# Nanobody design against a bacterial DNA methyltransferase

The target was a bacterial DNA methyltransferase, or possibly one domain of it. The site lay along its C-terminal helix and tail and the neighboring strands and loops.

Target sequence: MNIKNPRLTLDQRRELRRNQTKAEEILWKEVRARKLGVKFRRQYGIGPYILDFYAPSIKLAIEVDGRIHLKKEVQIKDRNRDAFLNRNEIHVLRIENEEIENELDKVLSKIKIELKLLDSK

Starting nanobody: EVQLVESGGGLVQPGGSLTLSCAASGFTFSTYSMAWYRQAPGKKRELVAGVDRNGKTVYMDSVKGRFTISRDNAKNSVYLQMNSLRAEDTAVYYCAASSLLQGGKRYWGQGTLVTVSS

All structures and changes in binding described here were predicted by computation, and none was observed in an experiment. Residues were numbered sequentially along each chain, not by an antibody scheme.

In the starting model, the binder's S33, L47 and V58 gathered around L117 of the target helix. Binder K44, K105 and R106 formed salt bridges with target E96, E89 and E114, respectively. Each mutant was made from the best design so far, called the reference, and compared with it.

1. Swapping V to D at position 58 and K to Y at position 105 left the calculation indifferent. In CDR2, V58 had rested against target I113, K116 and L117, whereas D58 kept I113 and formed a salt bridge with K116. In CDR3, Y105 gave up the bridge to target E89 but lay against H91, L117 and L118 and hydrogen-bonded to E114. Gains and losses may have canceled, and neither swap was kept.

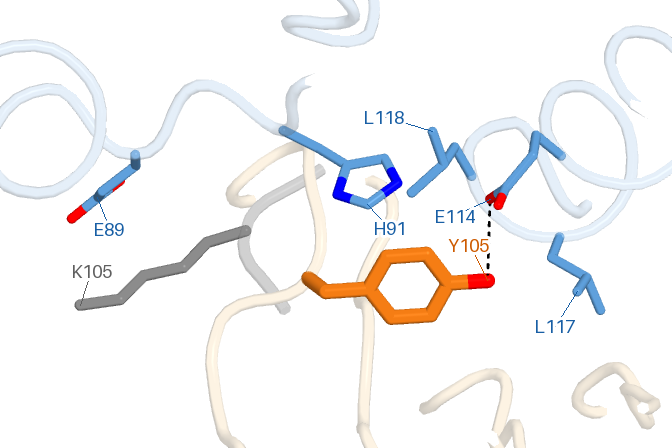
K to Y at position 105, with the old side chain in gray, the new one in orange, and target E89, H91, E114, L117 and L118 in blue. Dashes in these pictures mark polar contacts in a single prediction; only those that persist from model to model count as bonds in the text.

2. S to T at position 33 with K to V at position 56 was disfavored by the calculation. S33 in CDR1 had hydrogen-bonded to target S120 and the L117 backbone, while K56 in CDR2 had no lasting contact. The mutant could not be placed reliably on the target. Threonine's extra methyl may have crowded the helix end, although that swap was not tested alone.

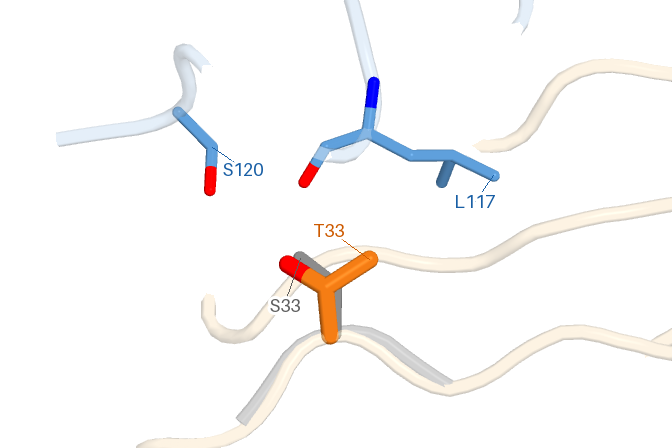
S to T at position 33, beside target L117 and S120.

3. The calculation disfavored S to G at position 98 with G to R at position 103. Both CDR3 residues had only grazed the target, the first at L117 and L118 and the second at I58 and K59. No dependable arrangement emerged, and such faint contacts did not explain why.

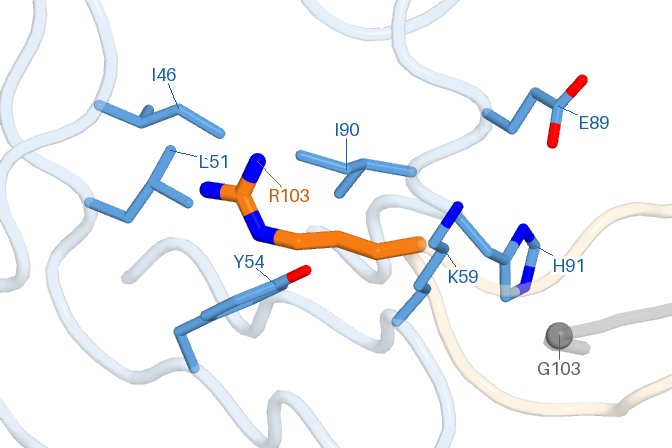
G to R at position 103, with target residues including K59, E89 and H91.

4. V to I at position 51, paired with K to N at position 105, was disfavored. V51 in CDR2 had scarcely reached target L117, while K105 had bridged to target E89. The mutant's placement was uncertain. Asparagine lacked both lysine's charge and tyrosine's broad ring, so it may have lost the bridge without compensation.

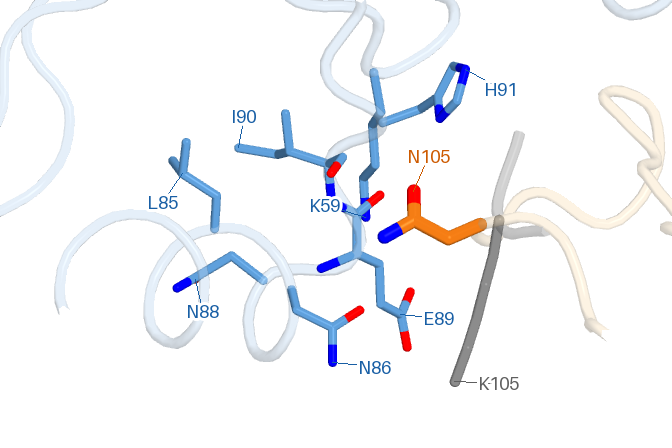
K to N at position 105, with target residues including N86, N88 and E89.

5. Two CDR2 swaps, D to Y at position 52 and R to S at position 53, were disfavored together. The original pair had held the target's tail, with D52 against S120 and R53 hydrogen-bonded to the K121 backbone. The model found no convincing complex, perhaps because a bulky ring and a short serine fitted that tail poorly.

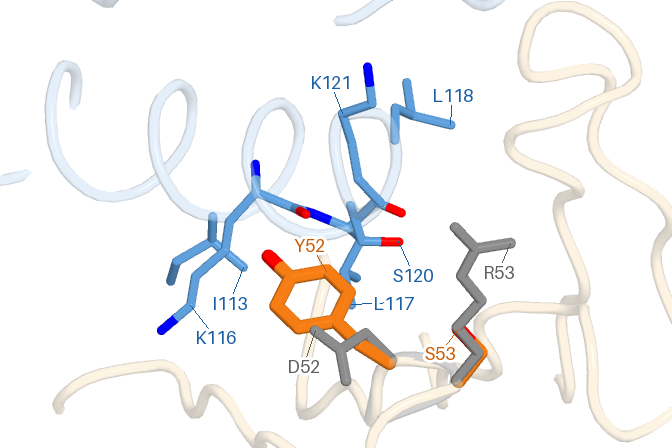
D to Y at position 52 and R to S at position 53, with target L117, S120, K121 and their neighbors.

6. Combining S to G at position 98 with K to E at position 105 was disfavored. Glutamate put a negative charge where lysine had paired with target E89, making repulsion a plausible cause. However, there was no reliable structure to inspect, and G98 had also appeared in the disfavored mutant 3.

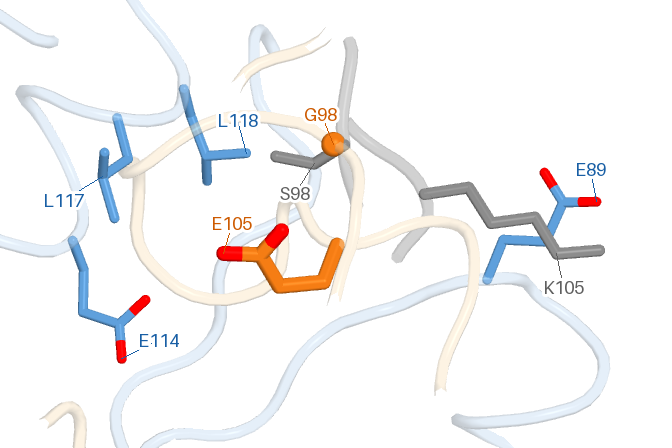
K to E at position 105 and S to G at position 98, with target E89, E114, L117 and L118.

7. The mutant with R to H at position 53 and Y to R at position 59 was disfavored. Binder Y59 in CDR2 had only brushed target I113, whereas R53 had lain along target K121. Histidine may have been too short to do the same, but the mutant's contacts could not be established.

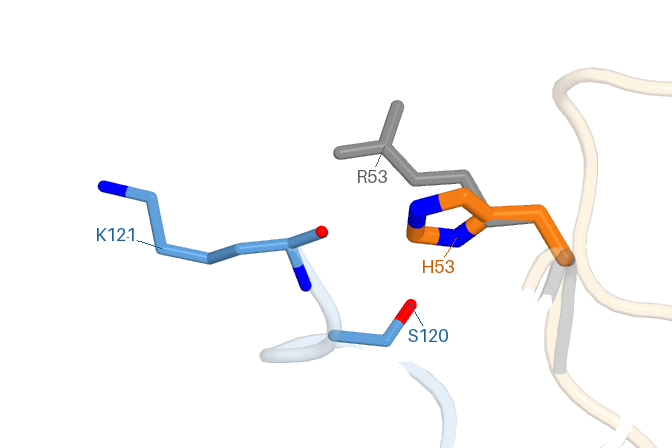
R to H at position 53, near target S120 and K121.

8. S to D at position 33 and R to K at position 106 were jointly disfavored. R106 in CDR3 had leaned on target H91 and L118 and bridged to E114. Lysine kept the charge but not the flat guanidinium group, and aspartate brought a charge next to the target's nonpolar L117. Either could have accounted for the lack of a trustworthy pose.

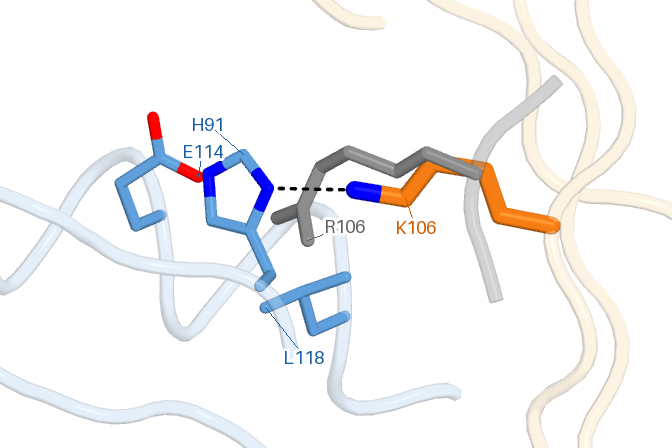
R to K at position 106, with target H91, E114 and L118.

9. The calculation disfavored R to N at position 53 with K to P at position 105. The swaps removed the side chains that had engaged target K121 and E89, and proline may also have constrained CDR3. The complex was left unresolved, and the starting design remained the reference.

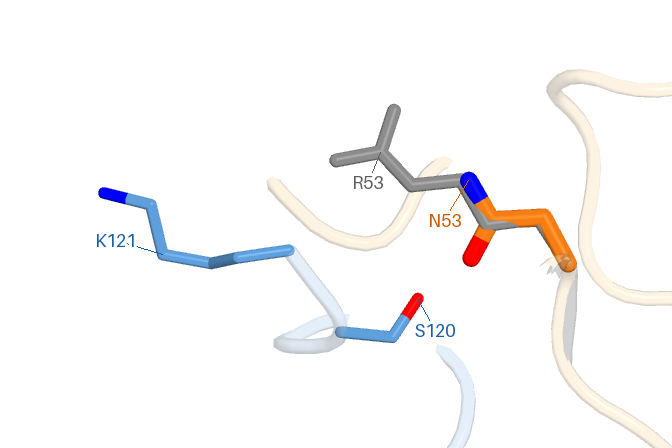
R to N at position 53, beside target S120 and K121.

10. R to K at position 53 with L to G at position 100 was favored and became the reference. Position 53 let go of target K121, and position 100 in CDR3 lost target I58, L118 and D119. The binder also lost the hydrogen bond from S33 to target L117 and the bridge from R106 to target E114. In exchange, binder E46 bridged to target K110, and binder D61 hydrogen-bonded to target S109. Neither new residue made steady contact, so the benefit may have been indirect.

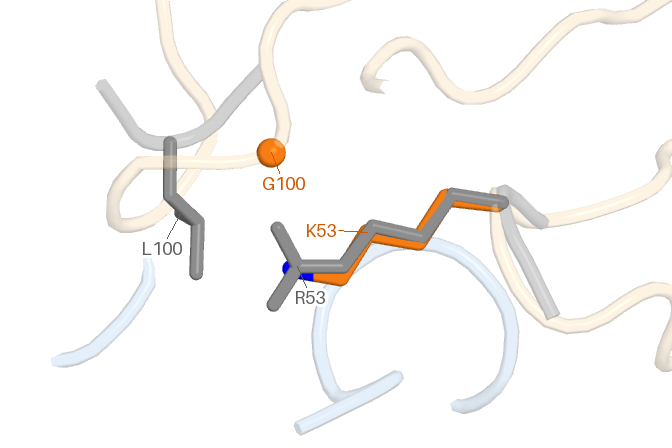
L to G at position 100 and R to K at position 53, with no target residue near enough to draw.

11. G to Y at position 100 with R to T at position 106 was strongly disfavored. G100 had made no regular contact, while R106 had both touched and hydrogen-bonded to target H91. The mutant had no credible placement. Threonine probably lacked arginine's reach, although the added ring could also have interfered.

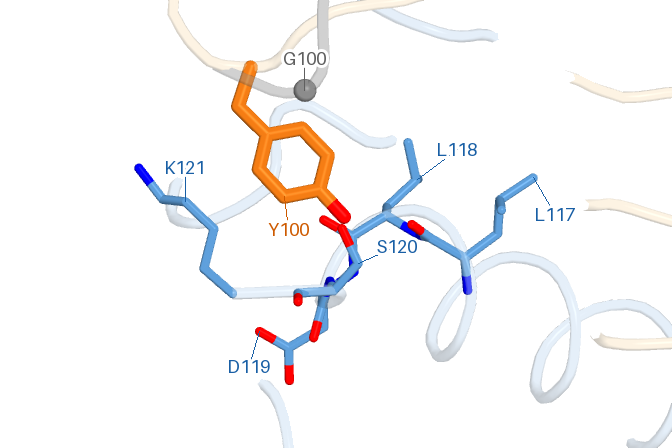
G to Y at position 100, with target residues L117 through K121.

12. The calculation favored S to I at position 98 with G to V at position 104, and both were carried forward. S98 had lacked a stable partner, and G104 had only skimmed target E89. In a shifted pose, I98 met target L117 and V104 met target I58 and L118, suggesting that branched nonpolar side chains suited this hydrophobic patch. Binder S33 regained its hydrogen bond to target L117. The gain came even though binder K44 and E46 lost salt bridges and K44 approached the target's similarly charged R94.

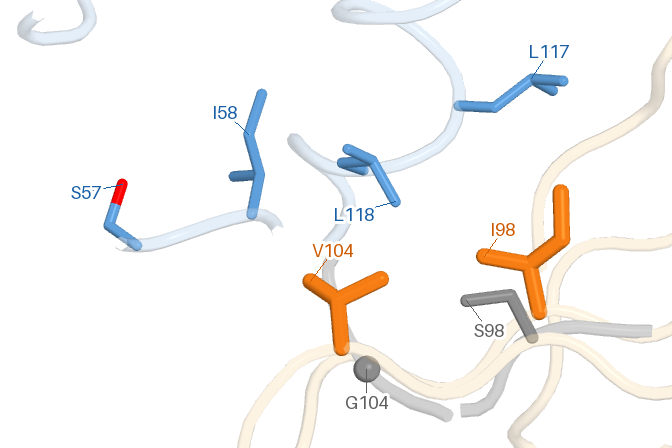
G to V at position 104 and S to I at position 98, with target S57, I58, L117 and L118.

13. Swapping A to Y at position 35 and R to E at position 106 was heavily disfavored. R106 had hydrogen-bonded to the backbone of target I58 and rested on H91, and glutamate could not donate such a bond. A35 in CDR1 had sat just within reach of target L117, where tyrosine may have been too large. Without a reliable pose, neither explanation could be checked.

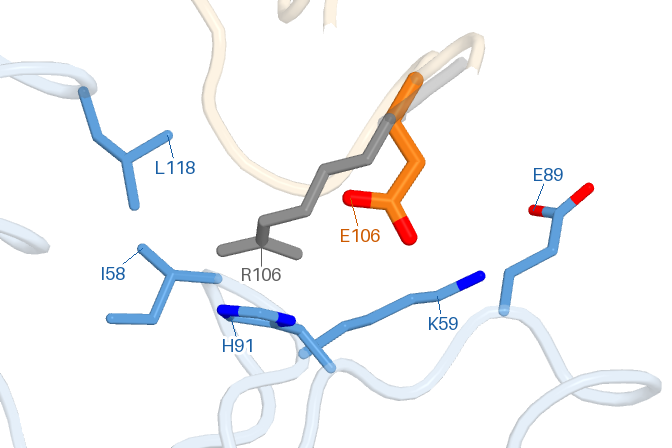
R to E at position 106, with target I58, K59, E89, H91 and L118.

14. K to L at position 53 and R to I at position 106 were strongly disfavored as a pair. In the reference, these residues had donated hydrogen bonds to the target backbone at K121 and I58, respectively. Hydrocarbon side chains could supply neither bond, which may be why the model settled on no clear complex.

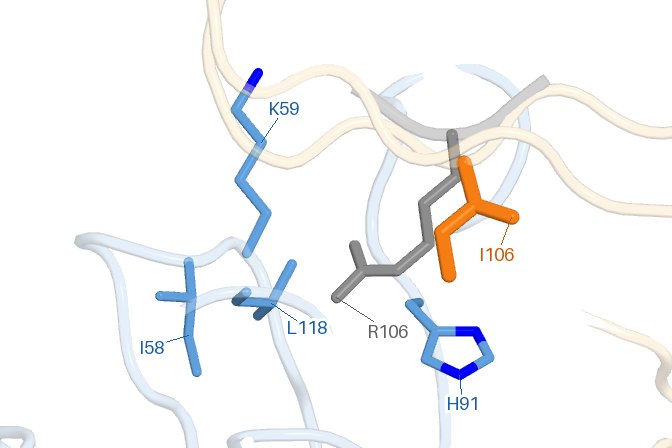
R to I at position 106, near target I58, K59, H91 and L118.

15. S to G at position 33 with V to S at position 104 was neither favored nor disfavored, so the reference stood. G33 lost serine's hold on target L117. As the pose shifted, S104 stayed against target L118 and replaced valine's nonpolar contact with I58 by hydrogen bonds to the target backbone at I58, K59 and H91. Those bonds and a bridge from binder K44 to target D65 may have offset the losses.

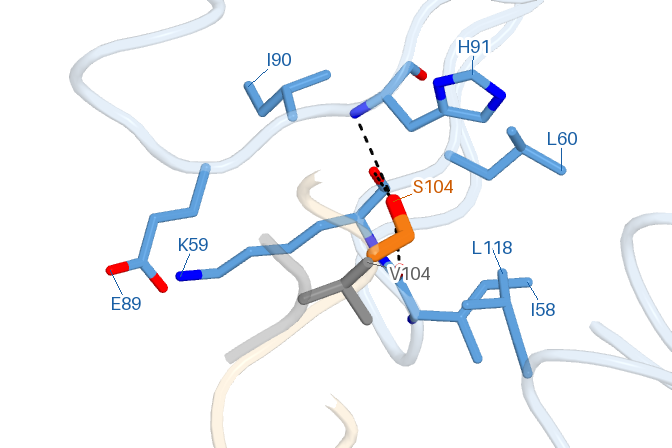
V to S at position 104, with target residues including I58, K59, H91 and L118.

16. The calculation strongly disfavored K to N at position 53 with R to D at position 106. Both swaps shortened side chains that had reached the target backbone, at K121 and I58, and aspartate also reversed a charge. No firm placement was found. The result fitted a need for arginine at position 106, though every test of it included a second swap.

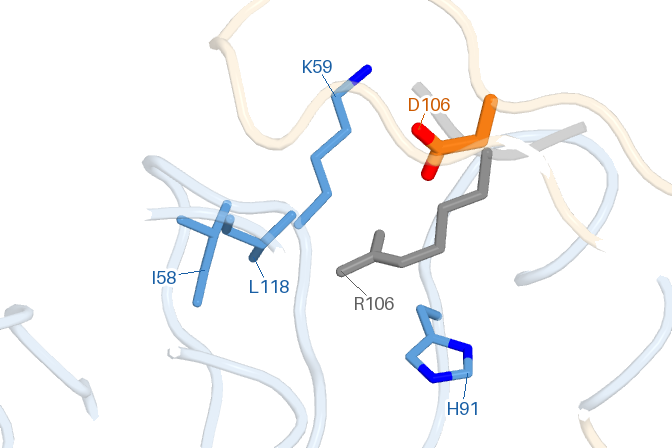
R to D at position 106, beside target I58, K59, H91 and L118.

17. I to F at position 98 with V to F at position 104 was disfavored. F98 touched target L118 as well as L117, while F104 kept target L118 and exchanged I58 for K59. The binder shifted, and its R106 lost the hydrogen bond to target I58. The rings may have been too bulky to cover the patch without displacing their neighbors.

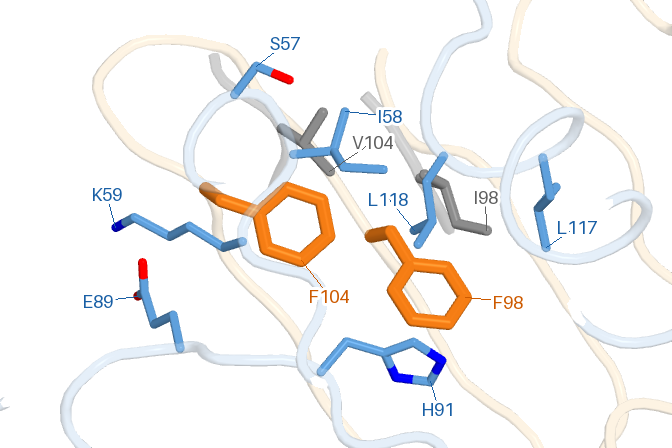
V to F at position 104 and I to F at position 98, with target residues including I58, K59, L117 and L118.

18. K to R at position 53, combined with K to P at position 105, was disfavored by a wide margin. K53 had held the target's tail, K105 had hardly touched target E89, and the mutant could not be positioned with confidence. Because arginine had reached the tail in the starting design, distortion of CDR3 by proline seemed the likelier cause.

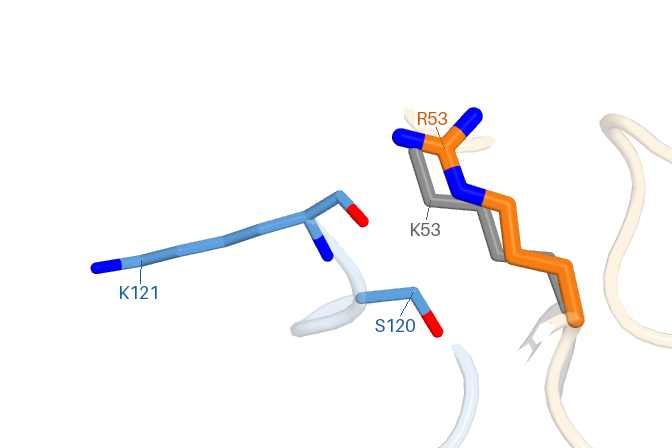
K to R at position 53, near target S120 and K121.

19. Y to S at position 32 with G to L at position 100 was favored, and both swaps were kept. Position 32 in CDR1 had no steady contact before or after. Unlike glycine, L100 lay against target L118 and S120, although binder V104 lost L118 and binder K53 lost its bond to target K121. The added packing may have helped, but removing this leucine had been favored in mutant 10, so the context or the partner swaps probably mattered.

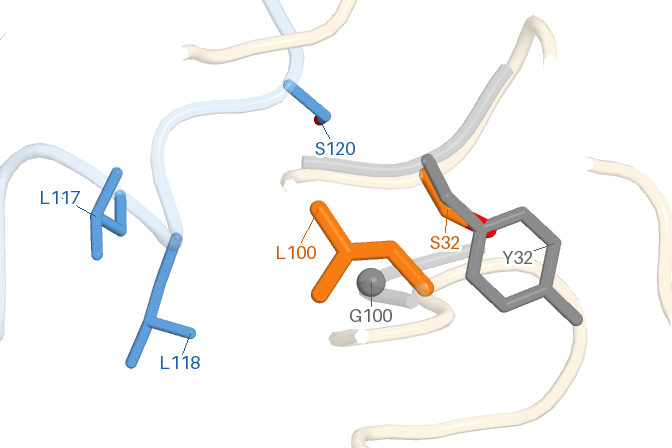
G to L at position 100 and Y to S at position 32, with target L117, L118 and S120.

Mutant 19 was the best design overall. The calculation strongly favored it over the start, with moderate confidence in its predicted interface. It differed from the start in carrying S32, K53, I98 and V104, with position 100 back at leucine.

Final sequence: EVQLVESGGGLVQPGGSLTLSCAASGFTFSTSSMAWYRQAPGKKRELVAGVDKNGKTVYMDSVKGRFTISRDNAKNSVYLQMNSLRAEDTAVYYCAAISLLQGVKRYWGQGTLVTVSS

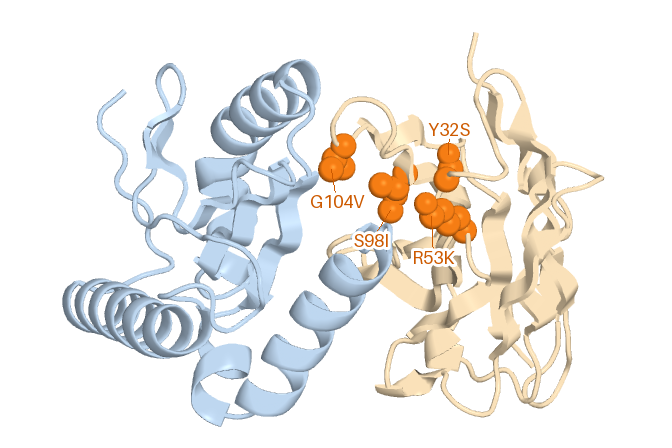
The whole final complex, with the target in pale blue, the binder in pale orange, and side chains that differ from the start as orange spheres.

The predictions favored a binder that covered the target's hydrophobic patch with medium-sized aliphatic side chains. Binder L47 and V58 covered target I113 and L117, binder I98 and L100 met target L118, and binder V104 reached target I58. Polar contacts surrounded this core, from binder Y37 to target H91 and E114, and from binder S33, K53 and N54 to the backbone of the target's helix end and tail. Arginine appeared to be the preferred residue at binder position 106, where it rested on target H91 and hydrogen-bonded to the I58 and K59 backbone. Lysine at position 105 complemented target E89, although tyrosine there and serine at 104 were each tolerated alongside another swap.

The predictions argued against replacing binder R106, even with lysine, and against proline, glutamate or asparagine at 105. They also disfavored mutants with threonine or aspartate at 33, glycine at 98, phenylalanine at both 98 and 104, or a shorter, uncharged side chain at 53. Because the swaps always came in pairs, each single-position preference remained an inference.